The target was a Holliday junction resolvase from Paenibacillaceae.

Target sequence: MQKLNIVGIPPTLNEVKRMHYMIQAKEKKRWEQLVRIEVKVQKLQPIDKPVIVTYRFHFKDERRRDPDGYAYSAKAIQDGLVKSGILSDDSFRYVKELRIAEGERRKVAGITIEMEEVA

Starting nanobody, numbered sequentially along the chain: QVQLVESGGGSVQAGGSLRLSCAASGSTDRVIGYGWFRQAPGKEREGVAALLVSSRKTYYANSVKGRFTVSLDNAKNTVYLQMNSLKPEDTALYYCAAADYFPDDDFLSDNYDYWGQGTQVTVSA

Modelled complex:
Amino acid sequence: MQKLNIVGIPPTLNEVKRMHYMIQAKEKKRWEQLVRIEVKVQKLQPIDKPVIVTYRFHFKDERRRDPDGYAYSAKAIQDGLVKSGILSDDSFRYVKELRIAEGERRKVAGITIEMEEVA
Amino acid sequence: QVQLVESGGGSVQAGGSLRLSCAASGSTDRVIGYGWFRQAPGKEREGVAALLVSSRKTYYANSVKGRFTVSLDNAKNTVYLQMNSLKPEDTALYYCAAADYFPDDDFLSDNYDYWGQGTQVTVSA
């Protein structure tokens, strides 16, 4: 199992809808580029087998949050993982399960991406 | 927008130590990397140290390896540069920089989006 650790949380769909169009485009590029850098620096290897991908969100507080509200945030990271070549594909043939999970409370919000090969 | 304010500069004798601080404010959650740069009189600005926020990976110019350490307290949005075994050639105006985008993997190049005003470090022989 491989893990990627990211500081910060990509915007939710509601947050993106409130952004000016040019800011939306910059945010998308920024998250893709951050993933590209960090997969290299954290020494992740391409996975050529089917996987279960878990996006574990570490929030700063205990506010009520719905997991499905963070699907868009997870998608930003997943697109970067595909573009960087860590995930070959994001279809059901390859990503067998996509999980959104709550992690630990932290002083600085972030995401741990856990990628488990399916036997 | 990110604002950066450096502090901790001053004068020391060769062999001494200083610790620079850089307080970041504004949209700091967007920052993916911090850097320290310096510019001596009559010279071009050069990268000294860099730190990637997510991995905490650090990079150093060859001239400062083993003597300087960059660190980050991300909860306080404060970047530090610990400078030990200082030499007269370390005399320069030191700048803190922050990036929310890197065009390449050269984190010591000056492709940073936000810059502080600088803090002076003077090392006497």

All structures and binding outcomes reported here were computed, and none was measured.

## Variant 1: Leu52→Arg

With Leu52→Arg in CDR2 of the starting design, predicted target binding was greatly diminished. Leu52 had packed against target Val41, and the variant had no reliable docking arrangement. A long, charged side chain was probably a poor partner for this nonpolar spot. The starting design remained the current lead.

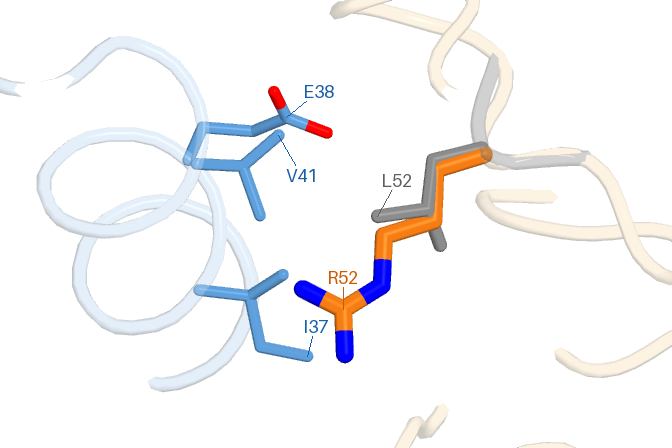
Leu52→Arg overlaid on the parent pose near target Ile37, Glu38 and Val41, with the old side chain gray, the new one orange and target residues blue. Throughout, dashed lines are the polar contacts of just the one model drawn; the discussion ignores those that don't recur across predictions.

## Variant 2: Ser55→Arg and Tyr101→Arg

Of the current lead and the variant carrying Ser55→Arg (CDR2) and Tyr101→Arg (CDR3), the lead was by far the better predicted binder. Ser55 had hydrogen-bonded to target Glu38 through both backbone and side chain and touched Gln42, while Tyr101 had rested against target Gln33. The variant could not be placed with confidence. Arginine may have been too bulky to replace the serine, but the two mutations were not tested separately.

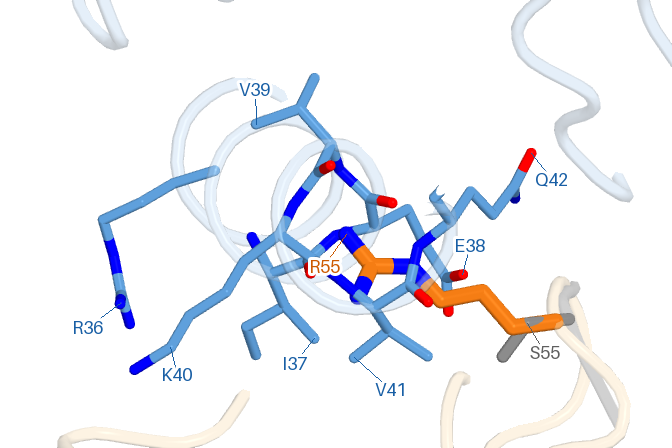
Ser55→Arg overlaid on the parent pose near target Glu38, Val41 and Gln42.

## Variant 3: Arg30→Pro and Asp100→Leu

Arg30→Pro (CDR1) with Asp100→Leu (CDR3) produced much looser predicted binding than the current lead. Binder Arg30 had formed a salt bridge with target Glu27. Despite their like charges, it had also packed against the target's own Arg30 and made a backbone hydrogen bond to it. Binder Asp100 had touched that same target arginine. Proline lacks both the charge and the backbone NH, which may have contributed to the absence of a dependable pose.

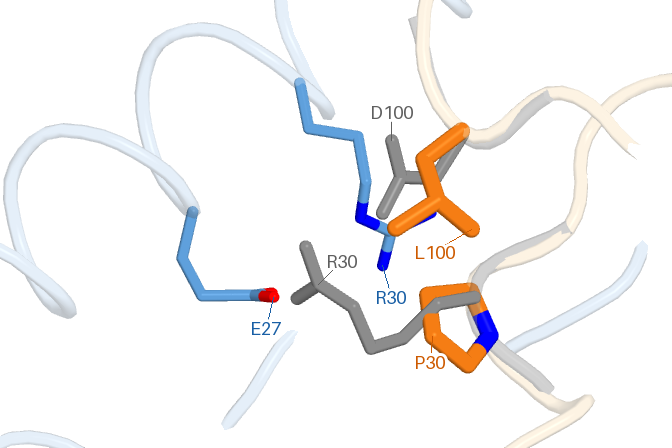
Arg30→Pro and Asp100→Leu beside target Glu27 and Arg30.

## Variant 4: Phe102→Ser

The binder with Phe102→Ser in CDR3 was predicted to underperform the current lead by a wide margin. Phe102 had packed on target Ile37, with its backbone hydrogen-bonded to Gln33, and no convincing complex emerged without it. Serine could in principle keep the backbone bond, so the lost nonpolar ring was the likelier cause.

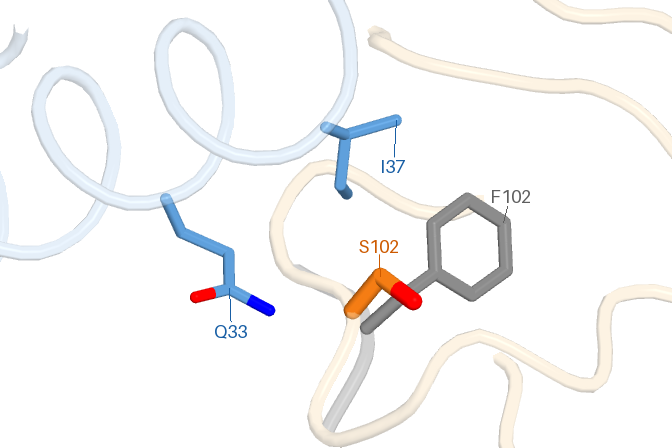
Phe102→Ser beside target Gln33 and Ile37.

## Variant 5: Asp29→Asn and Asp105→Ser

With Asp29→Asn (CDR1) and Asp105→Ser (CDR3), modelled binding was diminished. Asp29 had made no lasting contact, and Asn29 only grazed target Arg30. Asp105 had formed salt bridges with target Arg36 and Lys40, whereas Ser105 did not engage the target. Binder Asp100 also lost its packing on target Arg30. Removing an acid opposite this basic patch was a plausible cause, although neither mutation was isolated.

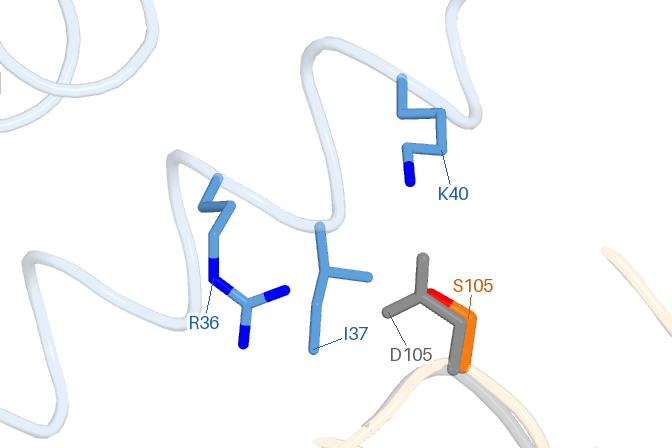
Asp105→Ser beside target Arg36, Ile37 and Lys40.

## Variant 6: Arg30→Tyr and Asp100→Asn

Between the current lead and the Arg30→Tyr, Asp100→Asn variant, the prediction strongly favored the lead. The variant had no well-defined binding mode. Tyrosine could not reproduce the salt bridge to target Glu27, and asparagine removed a negative charge beside target Arg30. Either change could have been responsible.

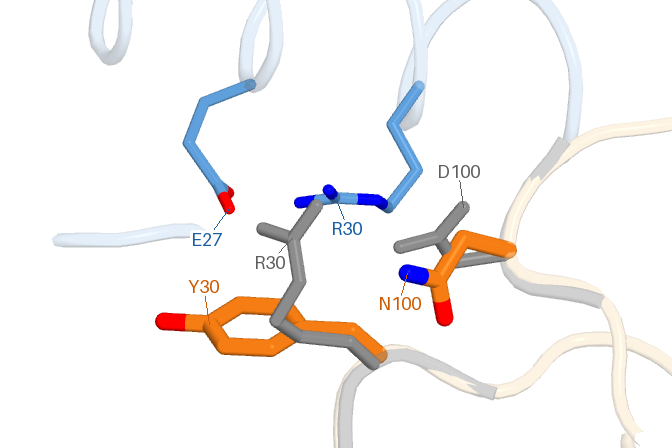
Arg30→Tyr and Asp100→Asn beside target Glu27 and Arg30.

## Variant 7: Ile32→Asp

Relative to the current lead, Ile32→Asp in CDR1 gave far looser computed binding. Ile32 had packed against target Leu34, and the variant could not be docked reliably. Pressing a short, charged side chain against a leucine probably cost hydration without offering much packing in return.

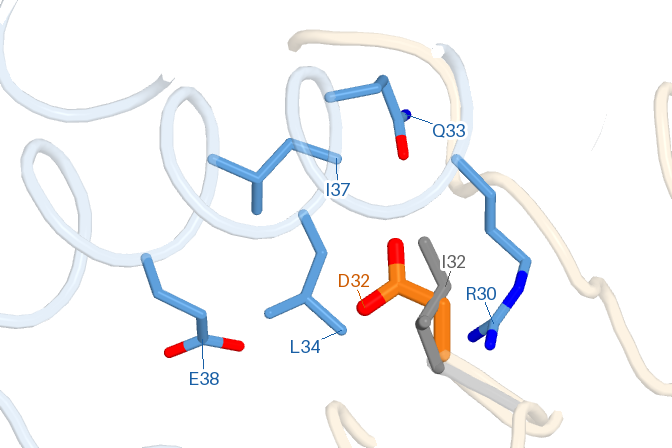
Ile32→Asp overlaid on the parent pose near target Arg30, Leu34 and Glu38.

## Variant 8: Ile32→Gln

The binder with Ile32→Gln was predicted to outbind the current lead. Like isoleucine, glutamine packed on target Leu34, and the other changes appeared in CDR3. Asp100 exchanged its packing on target Arg30 for a backbone hydrogen bond, Tyr101 gained packing on that arginine, and the Pro103 backbone bonded to target Gln33. Glutamine, uncharged and longer than aspartate, may have preserved the leucine contact while letting CDR3 settle against the helix. This variant became the current lead.

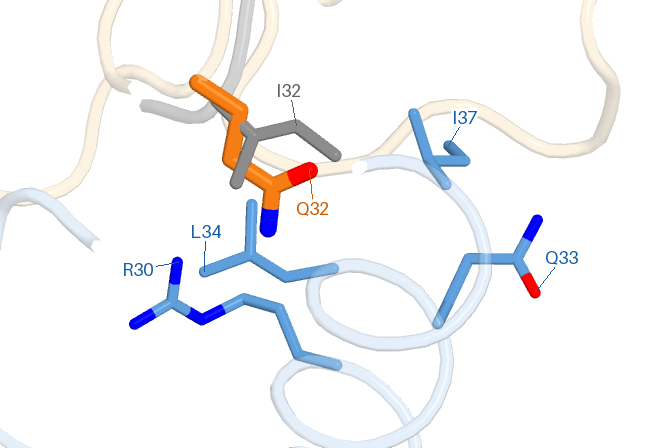
Ile32→Gln beside target Arg30, Gln33, Leu34 and Ile37.

## Variant 9: Lys57→Tyr

With Lys57→Tyr in CDR2, predicted binding was sharply diminished. Lys57 had lain against target Val41, presumably through its hydrocarbon stem, and the variant yielded no trustworthy pose. A rigid ring may have fitted poorly where a flexible chain had served.

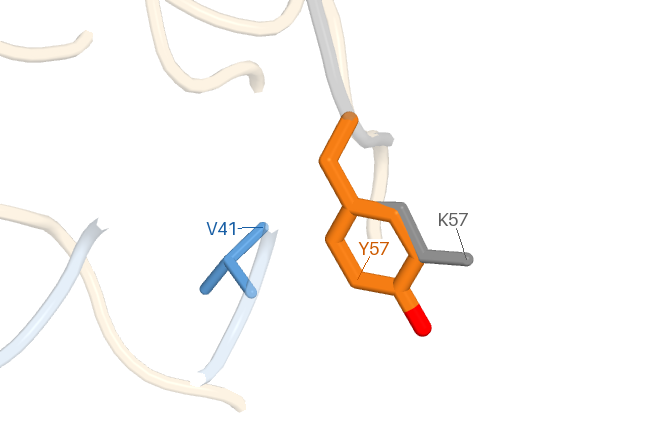
Lys57→Tyr overlaid on the parent pose near target Val41.

## Variant 10: Gln32→Phe and Asp104→Gly

Of the current lead and the variant with Gln32→Phe (CDR1) and Asp104→Gly (CDR3), the lead was much the better modelled binder. Gln32 had packed on target Leu34, while Asp104 had only brushed target Gln33 and Ile37. The variant's placement was uncertain. Glycine might have loosened CDR3, or the ring might have been hard to accommodate, and this pairing could not distinguish the two.

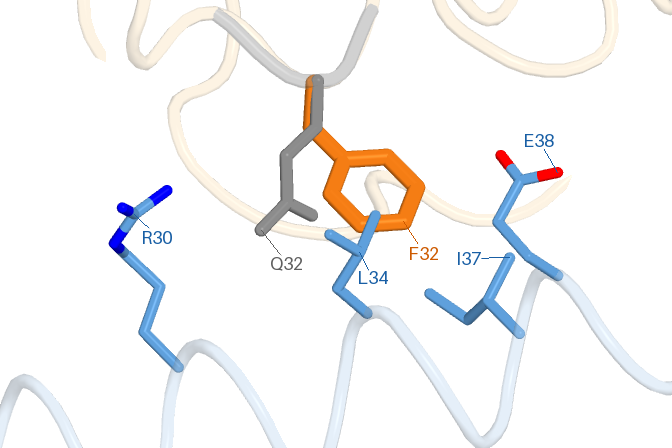
Gln32→Phe overlaid on the parent pose near target Arg30, Leu34, Ile37 and Glu38.

## Variant 11: Pro103→Glu

Pro103→Glu in CDR3 produced far looser predicted binding than the current lead, with no dependable complex. The Pro103 backbone had hydrogen-bonded to target Gln33. Glutamate has the same backbone carbonyl, so proline's rigidity may have been what held it in position. Another acid in an already acidic loop could also have been unfavorable.

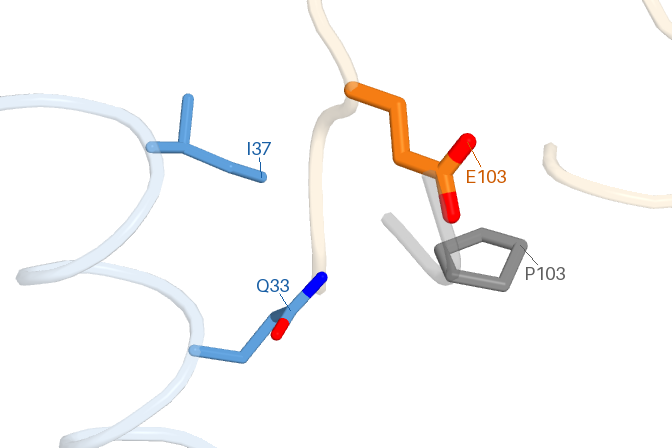
Pro103→Glu overlaid on the parent pose near target Gln33 and Ile37.

## Variant 12: Ser109→Gly

The binder with Ser109→Gly in CDR3 was predicted to outbind the current lead by a large margin. Neither residue made persistent contact with the target, so the contacts did not explain the gain. Glycine may have allowed a more favorable loop conformation. The variant, which retained Gln32, became the current lead.

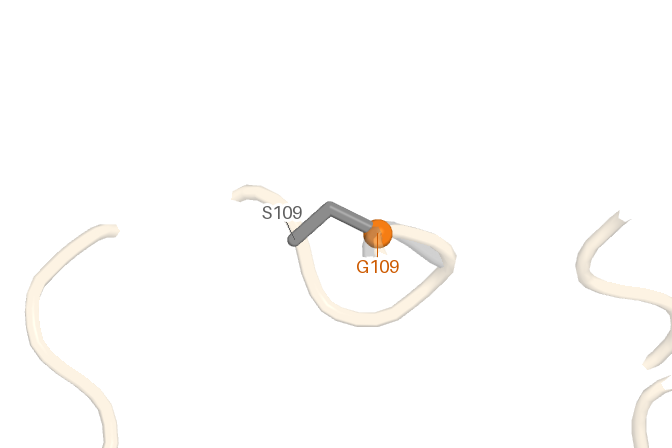
Ser109→Gly, with no target residue close enough to be drawn.

## Variant 13: Phe107→Leu

With Phe107→Leu in CDR3, computed binding was diminished. Phe107 had packed on target Ile37, but Leu107 kept no stable contact with the target. Binder Leu52 picked up packing on Ile37, apparently without making up the loss. The result suggested that this position needed the ring's size as well as its nonpolar character.

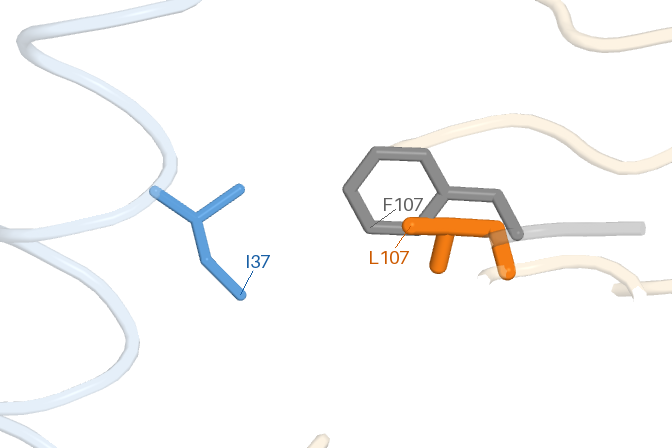
Phe107→Leu beside target Ile37.

## Variant 14: Arg30→Leu and Phe107→Met

Between the current lead and the Arg30→Leu, Phe107→Met variant, the lead was predicted to bind far better. No credible pose was obtained for the variant. It lacked both the charge that had paired with target Glu27 and the ring that had covered target Ile37, and their separate contributions were unresolved.

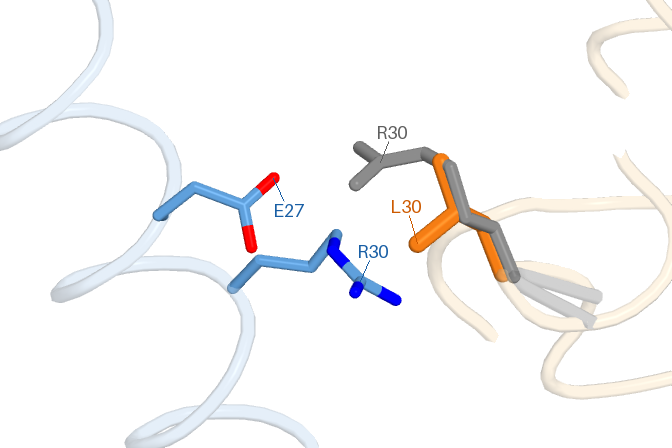
Arg30→Leu overlaid on the parent pose near target Glu27 and Arg30.

## Variant 15: Arg30→Thr

Compared with the current lead, Arg30→Thr gave much looser predicted binding and no reliable pose. Here the binder's arginine was replaced alone. Threonine was too short and lacked the charge to bridge to target Glu27, and it offered less surface to target Arg30. Loss of this side chain could therefore also have accounted for the three double mutants at this position.

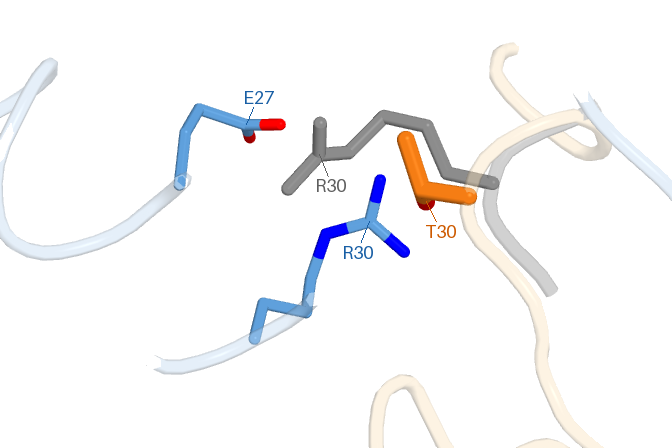
Arg30→Thr overlaid on the parent pose near target Glu27 and Arg30.

## Variant 16: Phe102→Asp

The binder with Phe102→Asp was predicted to fall far short of the current lead. The lead's packing on target Ile37 and backbone bond to Gln33 gave way to an ill-defined complex. As with serine, a small polar residue appeared unable to replace a ring lying against isoleucine.

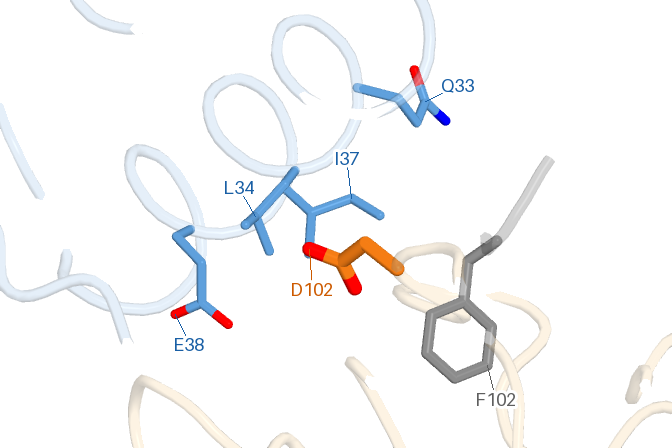
Phe102→Asp overlaid on the parent pose near target Gln33, Leu34, Ile37 and Glu38.

## Variant 17: Ser54→Gly

With Ser54→Gly in CDR2, modelled binding was greatly diminished. Ser54 had packed against target Ile6 and Glu38 and hydrogen-bonded to the backbone of Val7, linking the binder to both strand and helix. The variant could not be positioned reliably, probably because glycine removed the hydroxyl and made the loop more flexible.

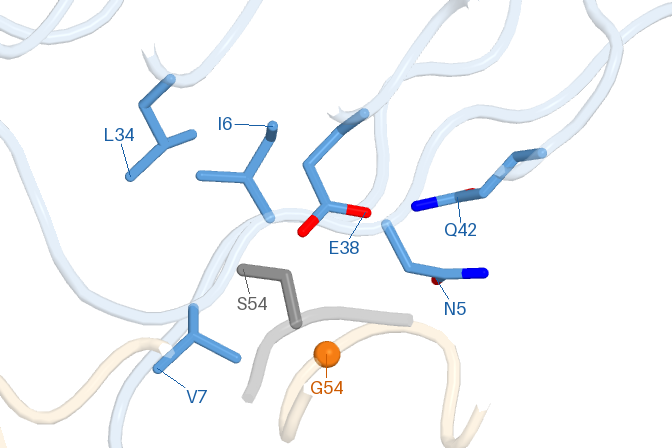
Ser54→Gly beside target Ile6, Val7 and Glu38.

## Variant 18: Gln32→Phe and Asp100→Ala

Of the current lead and the variant with Gln32→Phe (CDR1) and Asp100→Ala (CDR3), the variant was the better predicted binder. Gln32 had packed on target Leu34 alone, whereas Phe32 also reached target Arg30 and Trp31. Ala100 kept the backbone hydrogen bond to target Arg30, which did not require an acidic side chain. Broader packing was a plausible source of the gain, but neither mutation was isolated. Phe32 had fared very differently in variant 10, which had Gly104, Asp100 and Ser109, so its effect could not be judged apart from its context. Both mutations were kept.

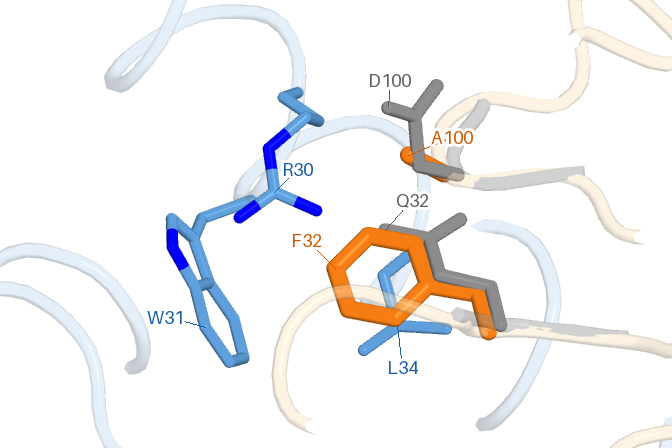
Gln32→Phe and Asp100→Ala beside target Arg30, Trp31 and Leu34.

## Final design and target preferences

Variant 18 was the best design overall. It differed from the start by Ile32→Phe, Asp100→Ala and Ser109→Gly, had a confidently modelled interface, and was predicted to bind far better.

Final sequence: QVQLVESGGGSVQAGGSLRLSCAASGSTDRVFGYGWFRQAPGKEREGVAALLVSSRKTYYANSVKGRFTVSLDNAKNTVYLQMNSLKPEDTALYYCAAAAYFPDDDFLGDNYDYWGQGTQVTVSA

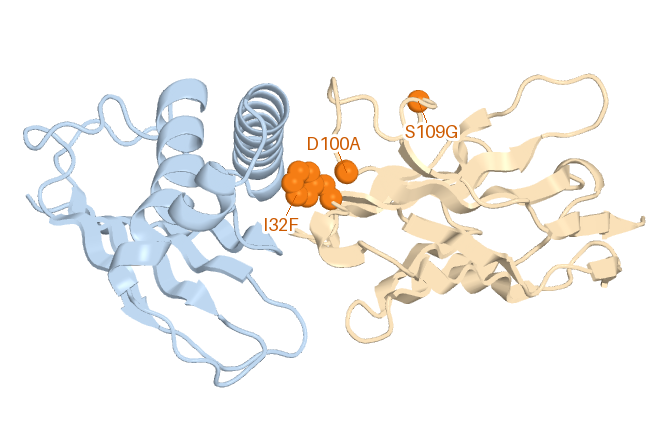
The final complex, with the target pale blue, the binder pale orange and side chains that differ from the start shown as orange spheres.

The predictions favored a binder that followed the target helix from Glu27 to Gln42, with complementary charges near each end. Binder Arg30 paired with target Glu27, and binder Asp105 with target Lys40, although the latter was tested only in a double mutant. Between them, the preference was for aromatic rings at binder positions 102 and 107 against target Ile37, and for an uncharged residue at 32 against target Leu34, with phenylalanine in the best design. Backbone bonds from binder residues 100, 102 and 103 held target Arg30 and Gln33. Alanine sufficed at 100, proline was preferred at 103, and glycine was favored at 109, away from the target.

In CDR2, the predictions favored keeping Leu52 and Lys57 against target Val41, and small hydroxyl side chains at 54 and, less certainly, 55, facing the target's Val7 backbone and Glu38. They disfavored removing binder Arg30 or the Ser54 hydroxyl, shrinking the CDR3 phenylalanines, putting a ring at 57 or glutamate at 103, and introducing charge at 32, 52 or 102, opposite the helix's nonpolar residues.